# Designing a nanobody against a bacterial helix-turn-helix protein

A tyrosine on one of the helices marks this site on the target, a bacterial helix-turn-helix domain-containing protein. Around it lie aliphatic side chains and several charged ones. The binder is a 126-residue nanobody. Every structure and outcome here is computed, and none is measured in a laboratory.

Target sequence: MATPRFLTLTDVAEVLNVSLSQVKALVRSGDLLGVKLGGRGVWRVEDSELEAYIQRMYAQTRESIRQGATDLD

Starting binder: QVQLVESGGGLVQAGGSLRLSCAASGRTSIVQLMGWFRQAQGKEREFVATILLKIDSPYYTNSVKGRFTISRDDATNTVYLQMNSLKPEDTAIYYCAAIRVVPIPGTPGLGLEFYWGQGTQVTVSS

Predicted starting complex, target first:
């Protein structure tokens, strides 16, 4: 049973420890799926989408290592 | 900078339960997620469950949804994985992970920096 939580873009920035500008760029590029909620058109990110984004980043990191990107200084 | 110690693995019959623990120490304030990954013999390490520490938001791979529960105790910097209804295909080394989100210069994308425990074996017999 899913109980979605919706985060503001500022909340996302705090959770990920990145700038608000970075979060806006992720949403604008489509890397992080944002939605507008209610009649006010305020941007939100569902908590499950934030977790899914983390998992996509993990998959990309593993793929890079598999392709021989071994410079880990 | 972050040290992780897993415990709770072992041998259990199919349908049984185990609870894994992971105690974190060091500079734990730099990480945004903690969770569990697993690696079966001859396979790549795969995601099992994570939790976003700031908002206590759990996330699970599909094959464990409804059977596994991730939780945390903030006072002790400990994350748990309660594993119920275990199946032989859950047999693997389970690794605790702490994850720091870092920016990637020149792109809007983000990267991940992982801190791993030594792993704890879970074996589920039929």
């Amino acid at each position: 049973m899913a109980t979605p939580r919706f985060l503001t873009l500022t909340d996302v920035a705090e959770v990920l420890n990145v700038s608000l500008s970075q979060v806006k760029a992720l949403v604008r590029s489509g890397d992080l799926l944002g939605v507008k909620l209610g009649g006010r058109g305020v941007w939100r990110v569902e908590d499950s989408e934030l977790e899914a984004y983390i998992q996509r980043m993990y998959a990309q990191t593993r793929e890079s290592i598999r392709q021989g990107a071994t410079d880990l200084d | 900078q972050v040290q992780l110690v897993e415990s709770g693995g072992g041998l259990v019959q199919a349908g049984g339960s185990l609870r894994l623990s992971c105690a974190a120490s060091g500079r734990t304030s730099i990480v945004q997620l903690m969770g569990w990954f697993r690696q079966a013999q001859g396979k790549e390490r795969e995601f099992v469950a994570t939790i976003l520490l700031k908002i206590d938001s759990p996330y699970y791979t599909n094959s464990v949804k409804g059977r596994f529960t991730i939780s945390r105790d903030d006072a002790t910097n400990t994350v748990y994985l309660q594993m119920n209804s275990l199946k032989p295909e859950d047999t693997a080394i389970y690794y605790c992970a702490a994850i720091r989100v870092v920016p990637i210069p020149g792109t809007p994308g983000l990267g991940l920096e992982f801190y791993w425990g030594q792993g704890t074996q879970v074996t589920v017999s039929s």

Numbering is sequential along each chain, with no antibody scheme applied. Each mutant changes one binder residue in the best design so far, initially the starting binder, and is compared with that design.

## 1. V101E

What effect does V101E have on affinity? Predicted affinity decreases. Val101, in CDR3, packs against target Leu16, whereas the glutamate mutant has no reliable pose. A charge is probably a poor partner for this nonpolar spot.

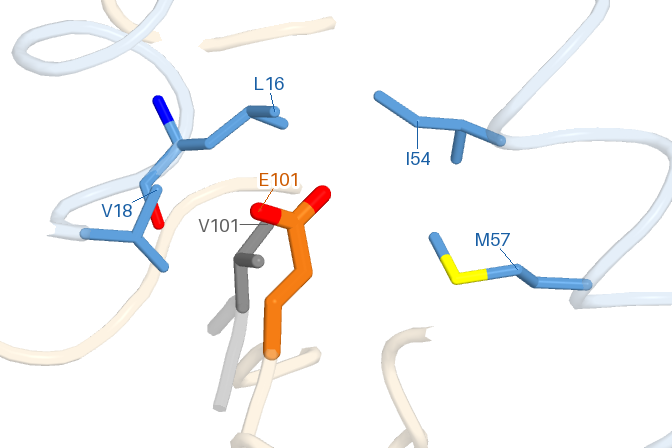
V101E near target Leu16, Val18, Ile54 and Met57, with the old side chain gray, the new one orange and target residues blue. Only one of the repeated predictions is pictured each time, with dashes for its possible hydrogen bonds; some don't hold up in repeat predictions, and the text doesn't count them.

## 2. G111L

Is G111L beneficial, detrimental or neutral? It is predicted to be neutral. Glycine and leucine at this CDR3 position both only graze target Met57. Elsewhere, binder Lys54 gains a salt bridge to target Glu14, without evident benefit.

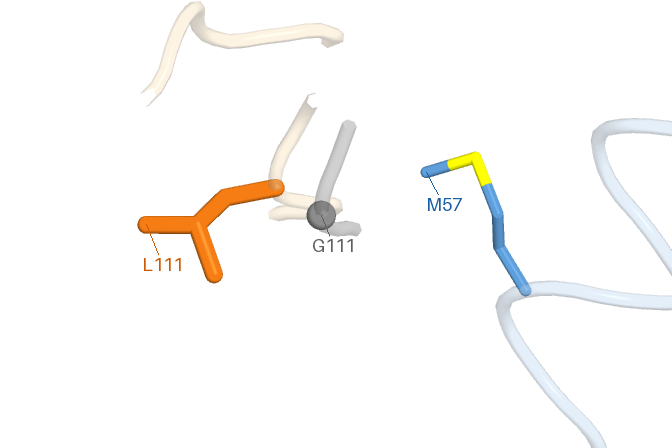
G111L beside target Met57.

## 3. P108T

Does P108T weaken binding? No, predicted binding is unchanged. Pro108, in CDR3, makes a backbone hydrogen bond to target Gln22 and rests on target Ala25. Threonine keeps both contacts.

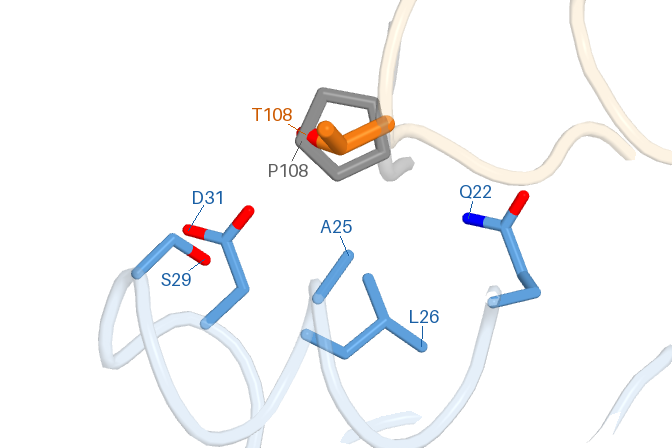
P108T with target Gln22, Ala25 and their neighbors.

## 4. P108A

Does P108A improve binding? No, it is computed to be roughly neutral. Alanine loses proline's packing on target Ala25 but keeps the backbone bond to target Gln22, so that packing seems to matter little.

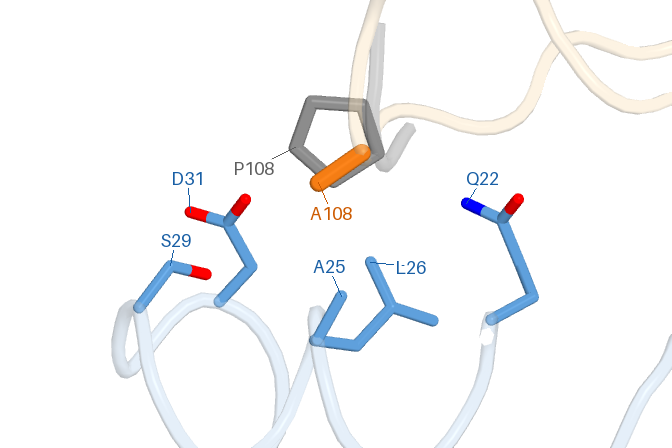
P108A with target Gln22, Ala25 and their neighbors.

## 5. P108Q

How does P108Q affect affinity? No discernible effect is predicted. Glutamine preserves proline's contacts with target Gln22 and Ala25. The position may be tolerant because its hydrogen bond comes from the backbone, which every substitute supplies.

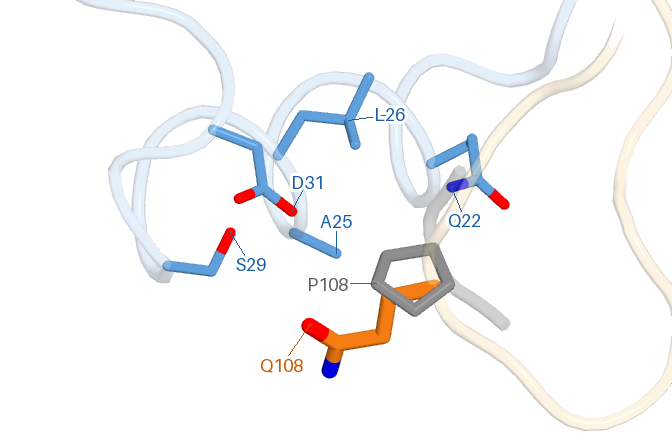
P108Q with target Gln22, Ala25 and their neighbors.

## 6. L110P

Does L110P count as beneficial, detrimental or neutral? Neutral, by prediction. Leu110, in CDR3, nestles among target Val18, Gln22, Leu26, Tyr53 and Met57, with a backbone hydrogen bond to Tyr53. The proline mutant docks differently, with Pro110 against target Met57 and Gln60. The tie therefore compares two arrangements and does not show that leucine is dispensable in the original one.

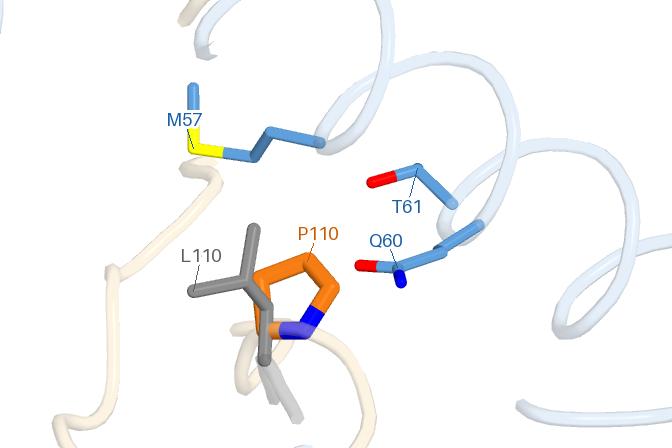
L110P near target Met57, Gln60 and Thr61, with the old binder laid onto the new pose.

## 7. S57K

Does S57K make the nanobody a weaker binder? No, it is predicted to be a stronger one. Ser57, in CDR2, scarcely reaches target Asp47 and Glu51. Lysine forms a salt bridge with Asp47 and packs on target Thr3, so its length and positive charge plausibly suit this acidic patch.

Other contacts shift too. Binder Phe47 and Thr50 gain contacts with target Tyr58, while binder Leu52 leaves target Leu50 and Glu51, and binder Tyr59 leaves target Gln55. S57K is carried forward.

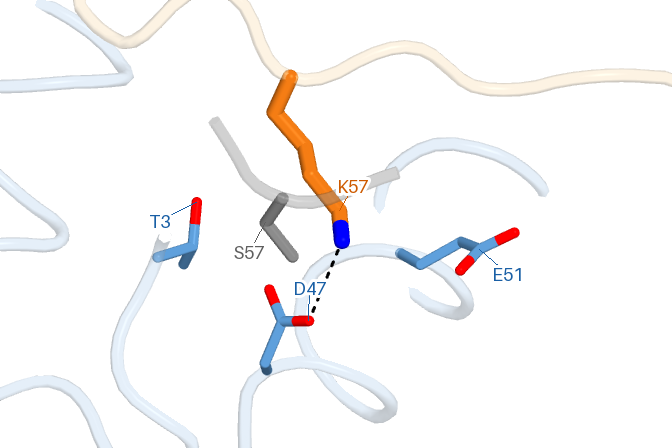
S57K with target Thr3, Asp47 and Glu51.

## 8. T28I

Does T28I strengthen binding? No, the prediction stays about level. Neither threonine nor isoleucine at this CDR1 position makes lasting contact with the target, so the added hydrophobic surface appears to go unused.

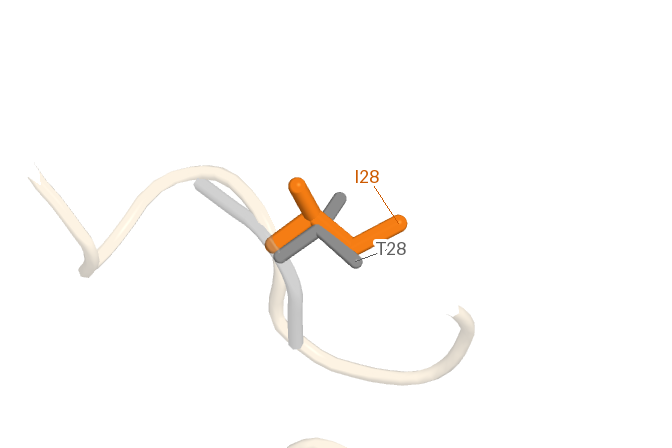
T28I, with no target residue close enough to draw.

## 9. V101A

What does V101A do to affinity? Predicted affinity falls sharply. Valine's contact with target Leu16 gives way to a complex that cannot be modelled with confidence. Since both alanine and glutamate fare worse, the position probably needs nonpolar bulk, and simply avoiding charge is not enough.

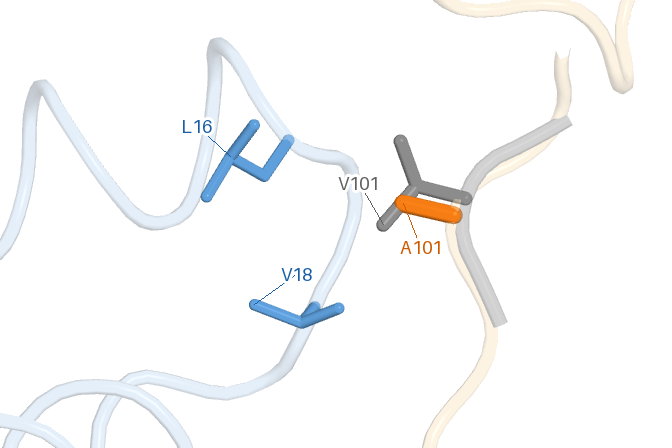
V101A near target Leu16 and Val18.

## 10. P108T with Lys57 present

Is P108T now beneficial, detrimental or neutral? It is again predicted to be neutral. Proline here packs on target Ala25 and Ser29. Threonine gives up Ala25, keeps Ser29 and the backbone bond to target Gln22, and adds a hydrogen bond to target Asp31. An extra polar contact need not pay, perhaps because water serves those groups equally well.

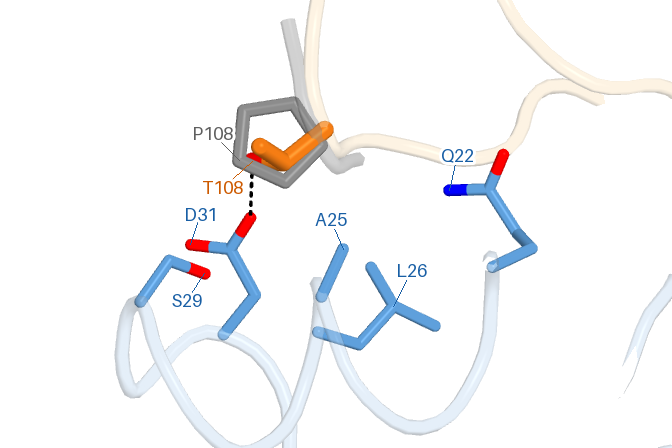
P108T with target Gln22, Ala25, Leu26, Ser29 and Asp31.

## 11. L110R

Does L110R weaken binding? Yes, predicted binding is far weaker. Leucine sits among target Val18, Gln22, Leu26 and Tyr53, while the arginine mutant finds no dependable pose. This largely nonpolar pocket probably cannot accommodate a long, charged side chain.

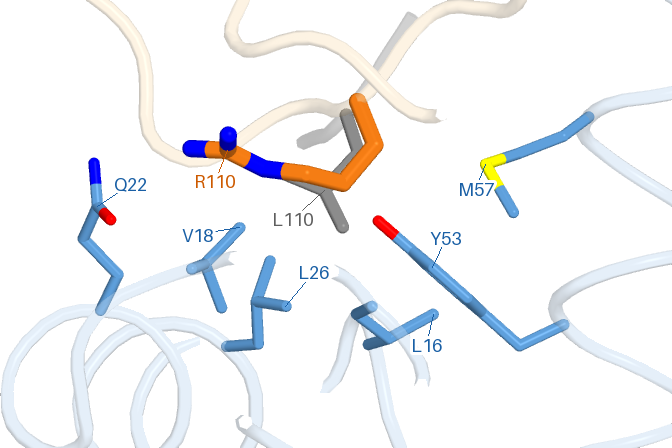
L110R with target Val18, Gln22, Leu26, Tyr53 and their neighbors.

## 12. I55Q

Does I55Q improve binding? No, it makes predicted binding worse. Ile55, in CDR2, packs against target Val15, and with glutamine the docking becomes uncertain. A polar amide is likely a poorer cover for valine's hydrocarbon surface.

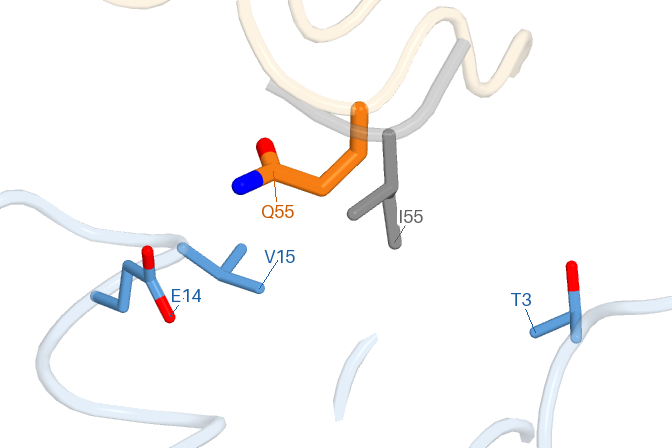
I55Q near target Thr3, Glu14 and Val15.

## 13. F114W

What effect does F114W have on affinity? Predicted affinity increases. In the best design so far, Phe114 of CDR3 packs on target Thr61. Tryptophan keeps that contact, adds a hydrogen bond to Thr61 and reaches target Tyr58. Its larger ring seems to span this stretch of helix better, and F114W is kept alongside S57K.

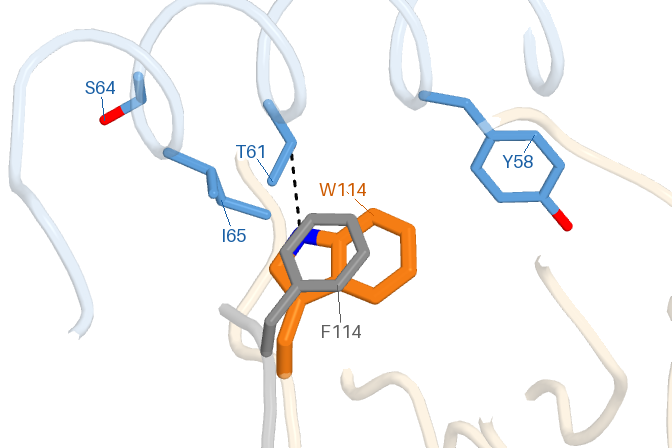
F114W with target Tyr58, Thr61, Ser64 and Ile65.

## 14. W114N

Is W114N beneficial, detrimental or neutral? It is predicted to be strongly detrimental. Asparagine loses tryptophan's packing on target Tyr58 and its hydrogen bond to target Thr61, which it now only brushes. Although asparagine can form hydrogen bonds, it apparently lacks the reach and broad face needed here.

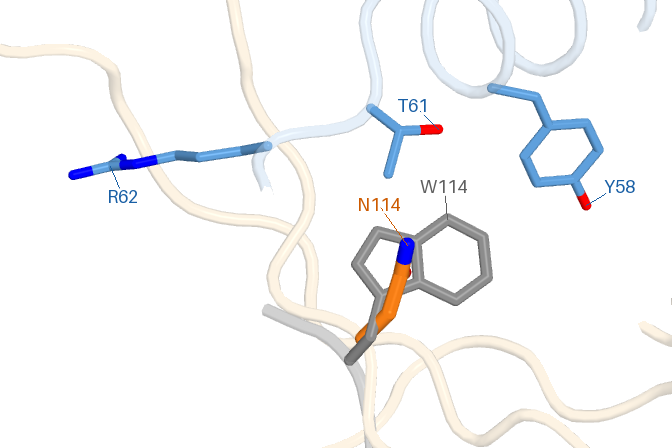
W114N with target Tyr58, Thr61 and Arg62.

## 15. L110V

Does L110V make the nanobody a weaker binder? Yes, a much weaker one in the prediction. Leucine's contacts with target Val18, Gln22, Leu26 and Tyr53 give way to no trustworthy pose. Valine is hydrophobic too, but shorter and branched nearer the backbone, so this pocket seems to select for shape as well. None of the three replacements yields a confident version of the original pose.

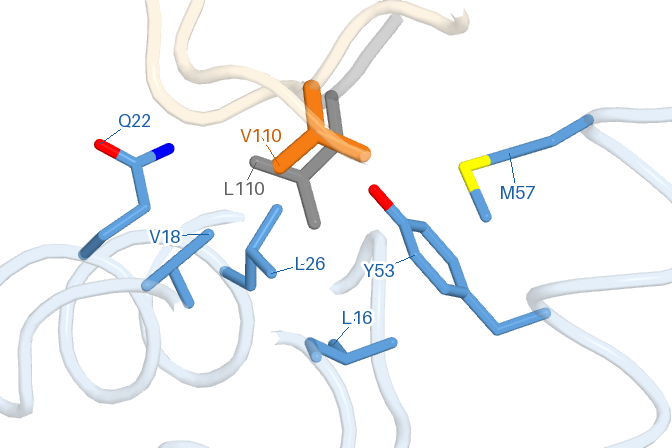
L110V with target Val18, Gln22, Leu26, Tyr53 and their neighbors.

## 16. Y59L

Does Y59L improve binding? Yes, according to the prediction. Tyrosine and leucine at this CDR2 position both pack on target Glu51 and Ile54, so their own contacts do not explain the gain. Binder Leu52 now also reaches Ile54, which may mean the smaller residue lets CDR2 settle more snugly. Binder Trp114 loses its hydrogen bond to target Thr61, suggesting that bond is not essential. Y59L joins the changes carried forward.

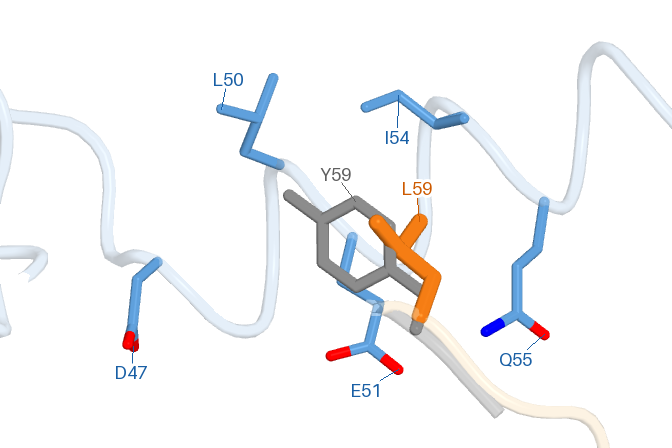
Y59L with target Glu51, Ile54 and their neighbors.

## 17. L33A

How does L33A affect affinity? Predicted affinity drops steeply. Leu33, in CDR1, packs on target Ile54, whereas alanine only skims target Tyr58. Binder Leu52 also loses target Val15, and a new contact between binder Lys54 and target Glu14 does not compensate. The truncation probably leaves a gap in the hydrophobic center of the interface.

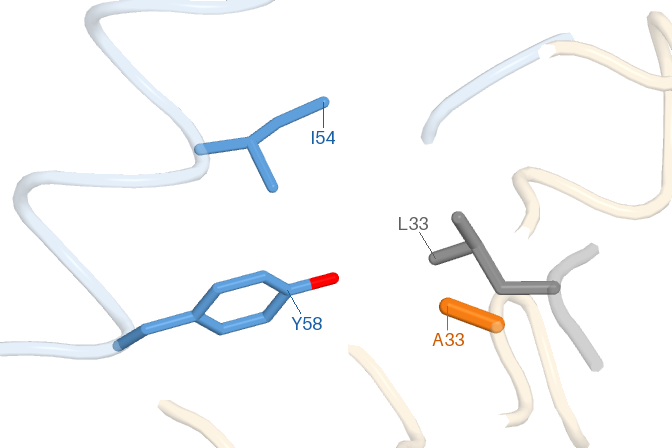
L33A with target Ile54 and Tyr58.

## 18. L112Y

Is L112Y beneficial, detrimental or neutral? It is computed to be highly detrimental. Leu112, in CDR3, packs on target Met57 and Tyr58. Tyrosine keeps both, adds target Thr61 and hydrogen-bonds to the backbone of target Ile54. These contacts do not account for the loss, though crowding by the larger ring is one possibility.

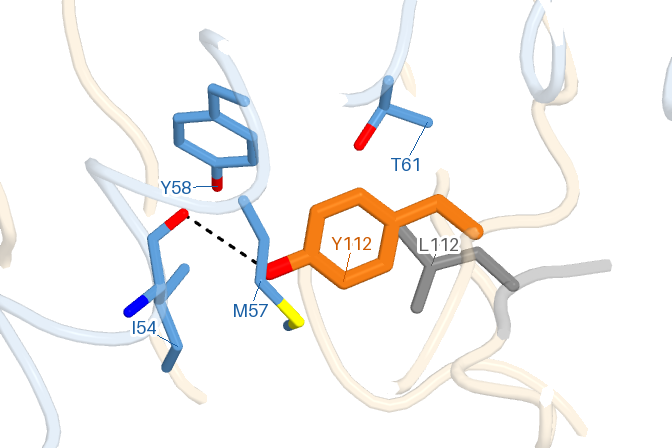
L112Y with target Ile54, Met57, Tyr58 and Thr61.

## 19. G109L

Does G109L weaken binding? No, predicted binding is about the same. Gly109, in CDR3, lightly touches target Gln22, Leu26, Asp31 and Tyr53. Leucine packs on Asp31, but binder Pro108 loses target Ala25 and Ser29, and binder Leu110 loses its backbone bond to target Tyr53. Gain and loss may offset each other, and glycine stays.

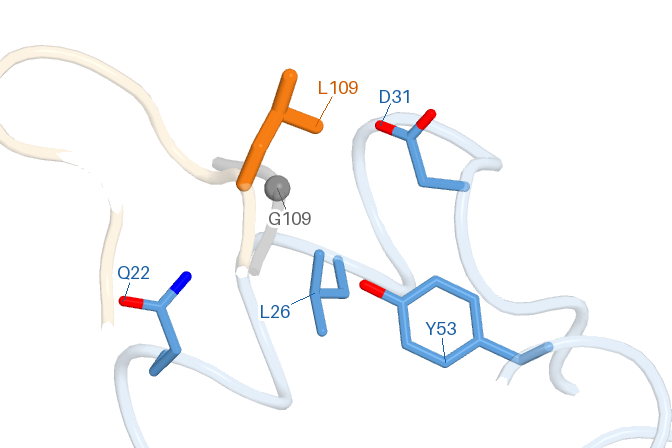
G109L with target Gln22, Leu26, Asp31 and Tyr53.

## The resulting design

The best design overall combines S57K, Y59L and F114W. It is predicted to bind far better than the starting binder, and its modelled interface is moderately confident.

Final binder: QVQLVESGGGLVQAGGSLRLSCAASGRTSIVQLMGWFRQAQGKEREFVATILLKIDKPLYTNSVKGRFTISRDDATNTVYLQMNSLKPEDTAIYYCAAIRVVPIPGTPGLGLEWYWGQGTQVTVSS

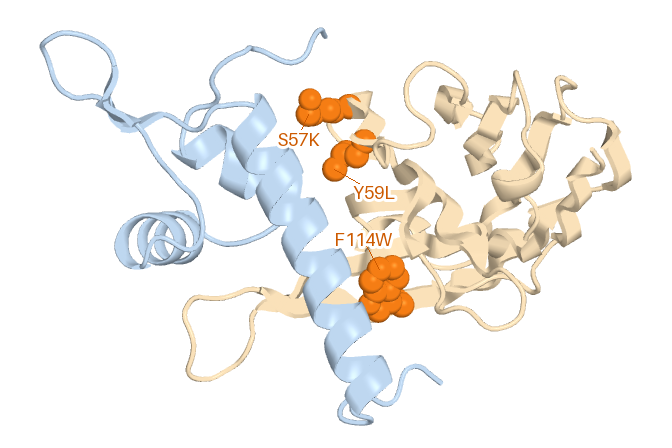
The final complex, with the target pale blue, the binder pale orange and the changed side chains as orange spheres.

## What this target wants from a binder

The predictions favor well-fitted nonpolar side chains across most of the site. Binder Leu110 fills the pocket by target Val18 and Leu26. Binder Val101 covers target Leu16, binder Ile55 covers target Val15, and binder Leu33 and Leu59 meet target Ile54.

Target Tyr58 is a hub, surrounded by binder Phe37, Phe47, Thr50, Ile99, Leu112 and Trp114. Of these, only the last two positions are varied: the predictions prefer leucine to tyrosine at 112 and a large aromatic ring at 114. They also favor a long, positive side chain at binder position 57, where lysine ends up forming salt bridges with both target Asp47 and Glu51.

The changes to avoid are shrinking binder residues 33, 101 or 114, putting polar or charged groups at 55, 101 or 110, and assuming that a similar hydrophobic residue can stand in for Leu110. Binder positions 28, 108, 109 and 111 tolerate the changes tried but show no predicted gain, and an added contact alone is no assurance of a better design.